The binder covers a largely polar surface of a protein-tyrosine-phosphatase from Gammaproteobacteria: one helix, the loop that follows it, and the edges of neighbouring helices. The binder is an antibody Fv, and its residues are labelled heavy or light, with sequential numbering along each chain. All structures and effects on binding described here are computed predictions, not laboratory measurements.

Target: MFHNILTICIGNICRSPSAERILQKFLPLKNITSAGIGALVDKGIEQHAAQLLATNNFNAENHKARQVSSNIINDAELILVMEKQHQQILMQKYPAASGKIMLLGKWNSEEEIPDPYKKSQQAFDHAFMQIEKNCEAWAEKLK

Starting design: VH: QVQLVQSGAEVKKPGASVKVSCKAFGYTFTTYQIHWVRQAPGQGLEWVGWIRPSDGRTNYAQKFQGRVTMTRDTSISTAYMELSRLRSDDTAVYYCARNGAPYFGLAIWGQGTMVTVSS VL: DIQMTQSPSSVSASVGDRVTIACRASESVGNYGNWYQQRPGKAPQLLIHAASKLQSGVPSRFSGSGSGTDFTLTINSLQPEDFATYYCQQNFRSSLTFGGGTKLEIK

The predicted pose of the binder on its target:
Amino acid sequence: MFHNILTICIGNICRSPSAERILQKFLPLKNITSAGIGALVDKGIEQHAAQLLATNNFNAENHKARQVSSNIINDAELILVMEKQHQQILMQKYPAASGKIMLLGKWNSEEEIPDPYKKSQQAFDHAFMQIEKNCEAWAEKLK
Amino acid sequence: QVQLVQSGAEVKKPGASVKVSCKAFGYTFTTYQIHWVRQAPGQGLEWVGWIRPSDGRTNYAQKFQGRVTMTRDTSISTAYMELSRLRSDDTAVYYCARNGAPYFGLAIWGQGTMVTVSS
Amino acid sequence: DIQMTQSPSSVSASVGDRVTIACRASESVGNYGNWYQQRPGKAPQLLIHAASKLQSGVPSRFSGSGSGTDFTLTINSLQPEDFATYYCQQNFRSSLTFGGGTKLEIK
Repeated sequence: MFHNILTICIGNICRSPSAERILQKFLPLKNITSAGIGALVDKGIEQHAAQLLATNNFNAENHKARQVSSNIINDAELILVMEKQHQQILMQKYPAASGKIMLLGKWNSEEEIPDPYKKSQQAFDHAFMQIEKNCEAWAEKLK
Repeated sequence: QVQLVQSGAEVKKPGASVKVSCKAFGYTFTTYQIHWVRQAPGQGLEWVGWIRPSDGRTNYAQKFQGRVTMTRDTSISTAYMELSRLRSDDTAVYYCARNGAPYFGLAIWGQGTMVTVSS
Repeated sequence: DIQMTQSPSSVSASVGDRVTIACRASESVGNYGNWYQQRPGKAPQLLIHAASKLQSGVPSRFSGSGSGTDFTLTINSLQPEDFATYYCQQNFRSSLTFGGGTKLEIK
């Protein structure tokens, strides 16, 4: 049974912090965190993603983007990524962690969640809906 | 300036349906959930459900599953609640309300719509 | 559904009094507890959100505290306009629920 769950995207300001905050609400007894492959270190959640979280009753406050590291990877029991490319990058950098790296979209035909950063409001809306749906599926599996 | 304006009072017979409207002003309609809350005369507040206007997703209180339908028309910034197979204990004021950002809570309320169900 | 049990159901108090209203959730709701005031014939108004944060425009004599299952609304130094019905509410789960209400009456 997984307790330490890590969500990862590139910048750690749009997708992975959204997944973190949604999963934290659905799984309040688990330790859920996020990080980025190329993080915008110390930045909060991007404005559009933060508004979508807040208006859907998720916490959008006090996020501080952080760069993925060996220690962060080693502490996680399950790692959820947004794209197959993220999975490949992490498996190459951290091969011992390969068995715990899975797509957030695993339970919905392994769908990928495109990066909405610097794109339209519609791109953020679609990414949020995908993240929400996939977090619901994971929460059901992990409770 | 931000406000929700509801349709007028309704009188219905048992077994009929009612559709209440809630028009939003002063903000981007698709950004926030619209909740419906009712209050029977002399009674407390009862949550009926919410609709997310951006994609039409709904969530209904278990008590109303199968009898309530929430919809919206984003072109006129209006949410609707339809309650079917009305009974006398559905007599209440029906409020629409919008959640607030950045925090939770129902910060903006419509004026309420009295729905009376009587023979 | 998460049950919200509010106590007392009514309170008689005088202007200047301190009143405390309690709300208990049937399971933990974190800090997703809100408080509303409803004056007779009016729509409810949000007072407190996120357990303890004052809504803009709400007087500082109102305060909220608690988390998890136990929440408290406190009104210090009651004013004539504070005689109303008060509701707690959780929005932690996808279904929202309100407490039964506390009617605050002039003594």

At the start, heavy T31, Y32 and N99 gather around target T55, while heavy F104 rests against target N57 and F58. Light Y32, N91 and F92 meet target K25, and heavy R52 and R57 form salt bridges with target E132. Each variant is made from and compared with the reference, the best design so far.

## Variant 1: light Y32S and F92L

Light Y32S and F92L together are predicted to impair binding, so the starting design remains the reference. Both original rings lie against target K25, and light F92 also reaches target P28. The variant cannot be placed reliably on the target, so lost packing is only a plausible explanation.

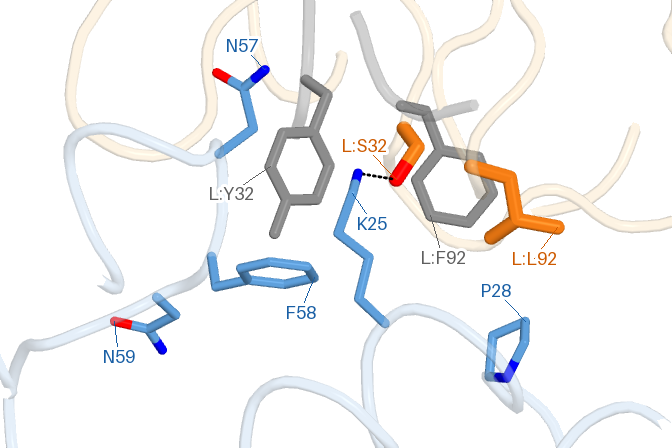
Light Y32S and F92L near target K25, P28 and N59, with old side chains gray, new ones orange and target residues blue. Dashes in these pictures mark polar contacts in a single prediction; a bond that most other predictions lack is treated as absent in the text.

## Variant 2: heavy Y32Q and light Y32F

For heavy Y32Q with light Y32F, the predicted effect is strongly negative. The first substitution removes a ring that touches target T55, while the second keeps the ring beside target K25 but deletes its hydroxyl. Either loss could matter, and no dependable pose emerges to distinguish them.

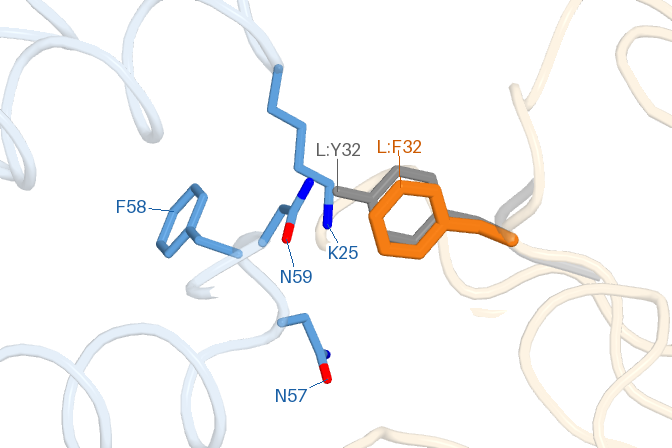
Light Y32F, laid onto the reference pose, beside target K25, F58 and N59.

## Variant 3: light F92M

Light F92M is predicted to improve binding and becomes the reference. Methionine keeps the contact with target P28 but gives up the packing and backbone hydrogen bond to target K25. Heavy T31 also stops packing against target Q51, and light K53 loses its salt bridge to target E61. A flexible side chain may fit the proline better, but the contacts alone do not explain the gain.

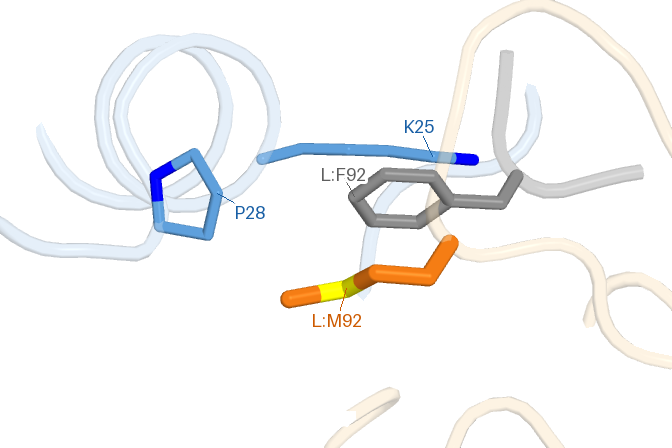
Light F92M beside target K25 and P28.

## Variant 4: heavy Y32F and S54I

Combining heavy Y32F and S54I has a negative predicted effect, and neither is kept. Phenylalanine rests on target T55 as tyrosine does, and isoleucine reaches target M129, where serine has no lasting contact. The salt bridge from light K53 to target E61 also returns. These added contacts leave the decline unexplained.

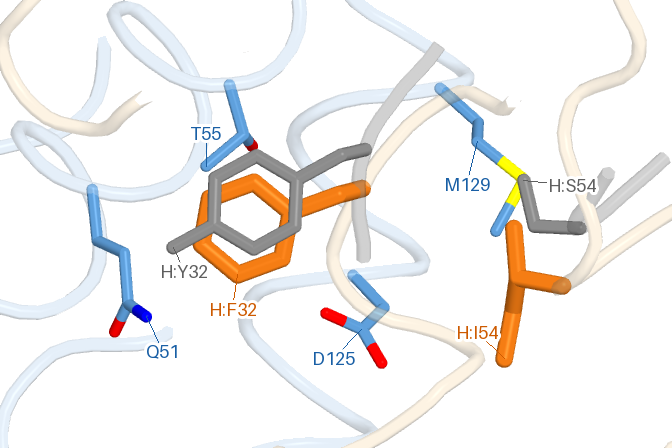
Heavy Y32F and S54I with target Q51, T55 and M129.

## Variant 5: heavy Y103N

Heavy Y103N leaves predicted binding essentially unchanged, and the reference stands. Tyrosine lies against target E61, whereas asparagine only grazes target A54. The ring's contact with the glutamate therefore seems to contribute little.

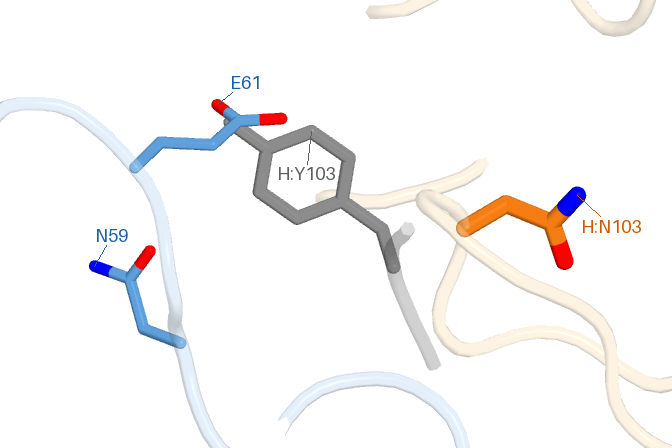
Heavy Y103N near target N59 and E61.

## Variant 6: light M92L

Light M92L is predicted to impair binding severely. Methionine sits against target P28, and with leucine the complex has no reliable arrangement. Since both are hydrophobic and similar in size, shape is the likelier cause: branched leucine may not fit where the slender methionine does.

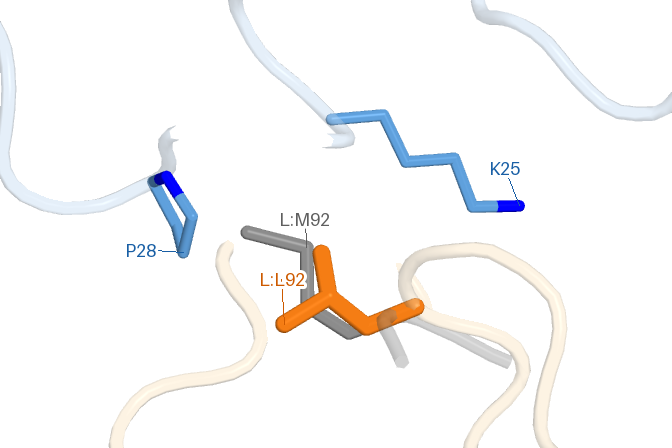
Light M92L, overlaid on the reference pose, with target K25 and P28.

## Variant 7: heavy R57Y and N99T

The predicted effect of heavy R57Y with N99T is strongly negative. In the reference, heavy R57 pairs with target E132 and E136, and heavy N99 hydrogen bonds to the backbone of target T55. Tyrosine lacks the charge and threonine may lack the reach, but the variant's pose is too uncertain to confirm either reason.

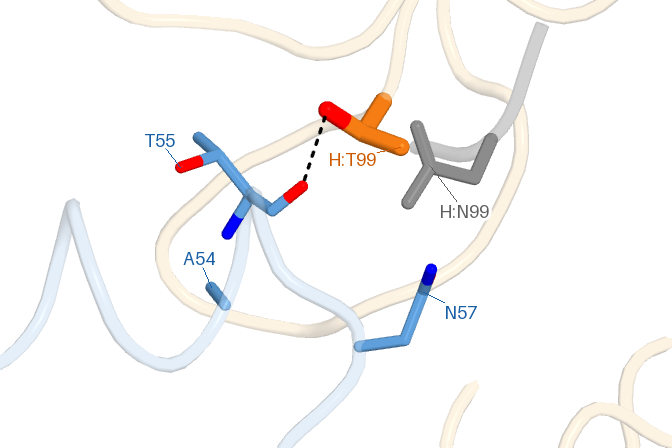
Heavy N99T beside target A54, T55 and N57.

## Variant 8: heavy T31S and light N91D

Heavy T31S plus light N91D is predicted to impair binding greatly. Heavy T31 ordinarily bonds through its backbone to target T55, which serine could also do. Light N91 hydrogen bonds to target N57 and, through its backbone, to target K25. Aspartate adds a charge and removes a side-chain donor, making it a reasonable suspect, although it is not tested alone and the new contacts are unresolved.

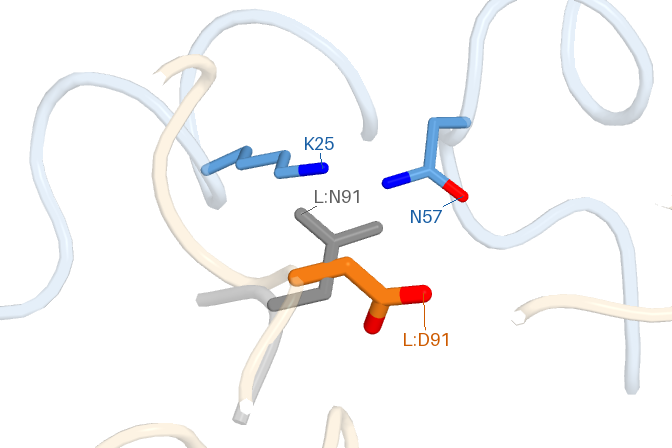
Light N91D with target K25 and N57.

## Variant 9: light N91D and M92N

With light N91D and M92N, the predicted effect is again strongly negative. The amide that bonds to target N57 becomes an acid, and the nonpolar partner of target P28 becomes shorter and polar. No trustworthy pose results, and either mismatch could be responsible.

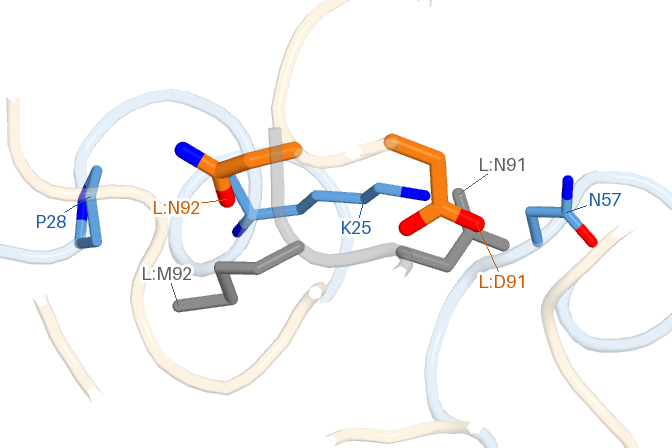
Light N91D and M92N near target K25, P28 and N57.

## Variant 10: heavy T31F and Y32F

Heavy T31F and Y32F are together predicted to impair binding sharply. Both original residues engage target T55, one by a backbone hydrogen bond and the other by packing. A bulky ring in place of threonine might crowd the target helix, though the variant's placement is unclear.

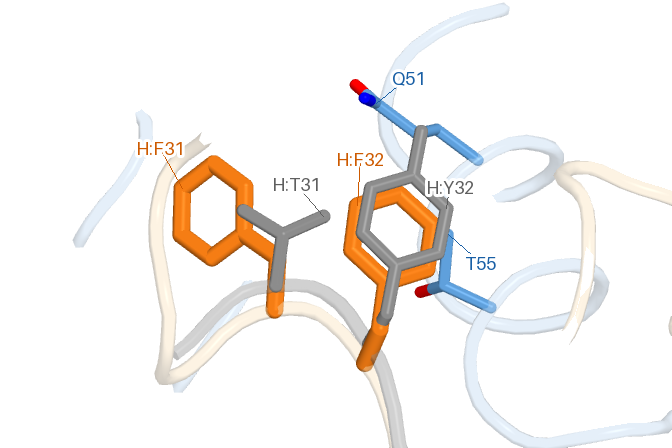
Heavy T31F and Y32F, laid onto the reference pose, beside target Q51 and T55.

## Variant 11: light Y32R and R93Y

Light Y32R with R93Y has a large negative predicted effect. Light Y32 lies along target K25 and hydrogen bonds to the backbone of target N59, while light R93 hardly reaches target P28. Putting a positive charge beside the lysine is a plausible cause, but there is no firm pose to check it against.

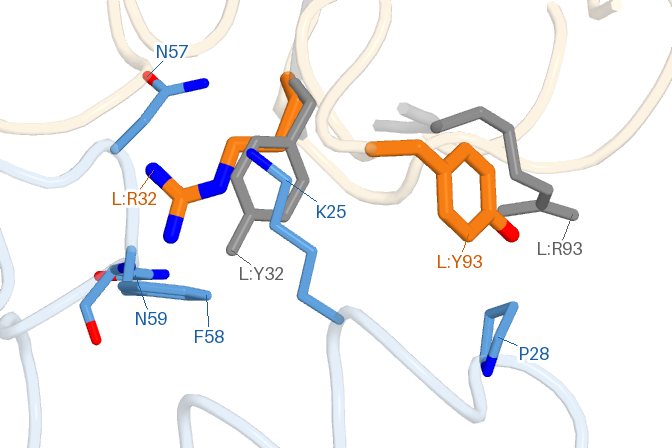
Light Y32R and R93Y, overlaid on the reference pose, with target K25, P28 and N59.

## Variant 12: heavy P102Y and light G33L

For heavy P102Y with light G33L, the predicted effect is positive, and both join the reference. Proline only brushes target A54, whereas tyrosine spreads over target Q47, A50 and Q51 and hydrogen bonds to Q47. Light Y32 gains packing on target F58 and N59, and the bond from heavy N99 shifts from the backbone of target T55 to that of A54.

A ring with a polar tip suits this patch of alanine and glutamines, which probably explains the gain. Light position 33 makes no steady target contact before or after, but leucine could help indirectly.

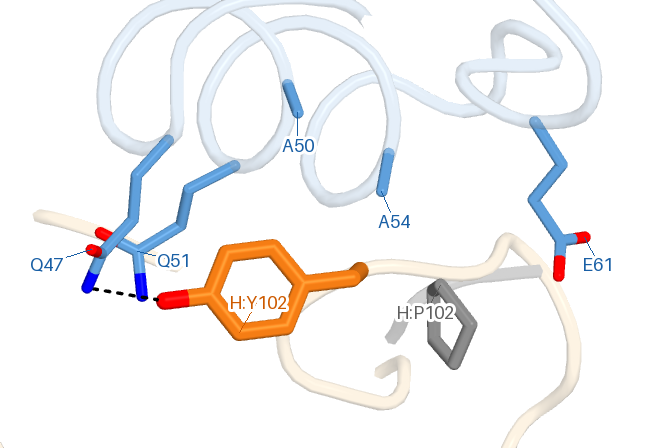
Heavy P102Y with target Q47, A50, Q51 and A54.

## Variant 13: heavy Y32F and Y103N

Heavy Y32F and Y103N are predicted to improve binding, and the pair is carried forward. The ring at heavy 32 moves from target T55 to Q51, while heavy 103 still only skims target A54 and E61. Heavy Q33 gains packing and a backbone hydrogen bond to target T55, and heavy N99 now bonds to T55 instead of the target A54 backbone. Heavy T31 loses its bond to target T55, and heavy R57 its salt bridge to target E136.

The benefit may come from this rearrangement around the threonine. Neither substitution is part of an improvement in earlier variants, so their value appears to depend on context.

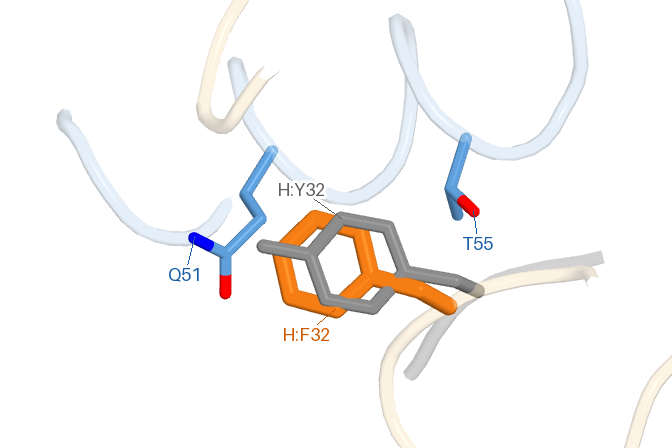
Heavy Y32F beside target Q51 and T55.

## Variant 14: light M92F

The predicted effect of light M92F is neutral, so methionine stays. Both side chains now contact target K25 and P28. The advantage of methionine in variant 3 does not carry over to this background.

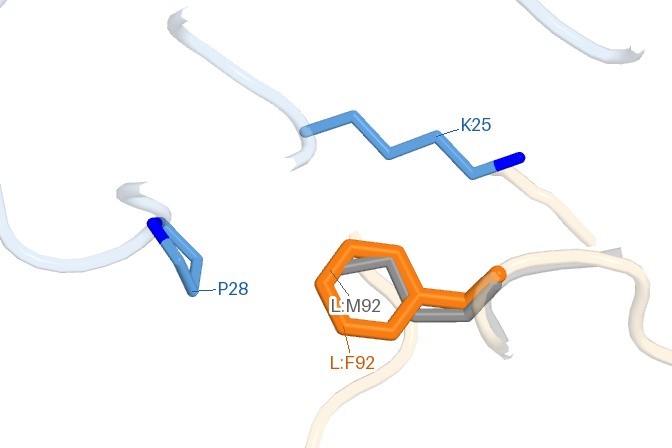
Light M92F with target K25 and P28.

## Variant 15: heavy Q33S and light Y32N

Heavy Q33S with light Y32N is predicted to impair binding greatly. Serine keeps hydrogen bonds to target T55 and N57 but loses the packing on T55 and the bond to target N56. Asparagine holds target N59 but no longer covers target K25 or F58. Despite a few new contacts nearby, heavy N99, Y102 and F104 also lose interactions. The shorter side chains seem to preserve hydrogen bonding while filling the interface less well.

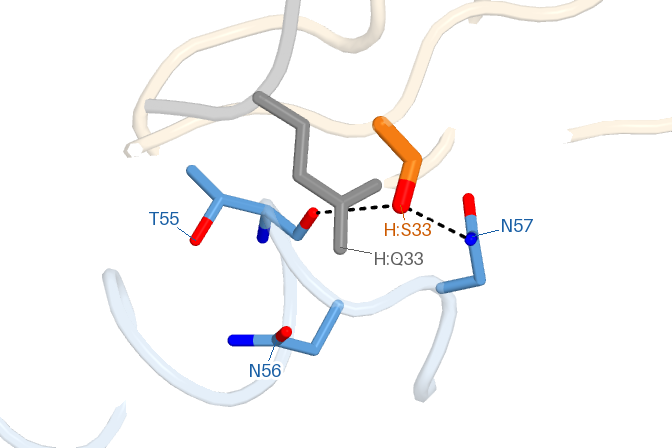
Heavy Q33S beside target T55, N56 and N57.

## What the target favors

The best design is variant 13, predicted to bind far better than the start. It carries heavy Y32F, P102Y and Y103N, with light G33L and F92M.

Final design: VH: QVQLVQSGAEVKKPGASVKVSCKAFGYTFTTFQIHWVRQAPGQGLEWVGWIRPSDGRTNYAQKFQGRVTMTRDTSISTAYMELSRLRSDDTAVYYCARNGAYNFGLAIWGQGTMVTVSS VL: DIQMTQSPSSVSASVGDRVTIACRASESVGNYLNWYQQRPGKAPQLLIHAASKLQSGVPSRFSGSGSGTDFTLTINSLQPEDFATYYCQQNMRSSLTFGGGTKLEIK

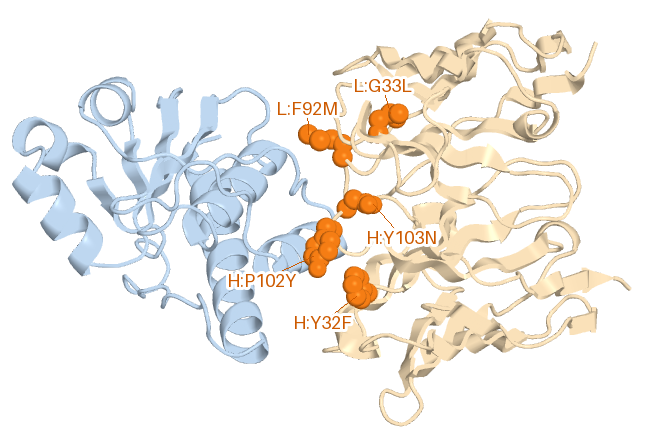
The final complex, with the target pale blue, the binder pale orange and side chains that differ from the start as orange spheres.

The predictions favor a polar centre bordered by rings. Neutral amides at heavy Q33, heavy N99 and light N91 supply hydrogen bonds across target T55 to N57, joined by heavy R52 at target N56. Heavy Y102 and F32, beside the small heavy T31, cover the helix around target Q51. Heavy F104 and light Y32 cover target F58 and N59, with the tyrosine also reaching target K25. At target K25 and P28, light 92 accepts methionine or phenylalanine, while heavy 103 appears to need no ring.

The clearest substitution to avoid is leucine at light 92. Evidence from paired substitutions also argues against replacing light Y32, placing an acid at light 91, enlarging heavy T31, shortening heavy Q33, or changing heavy R57 and N99 together.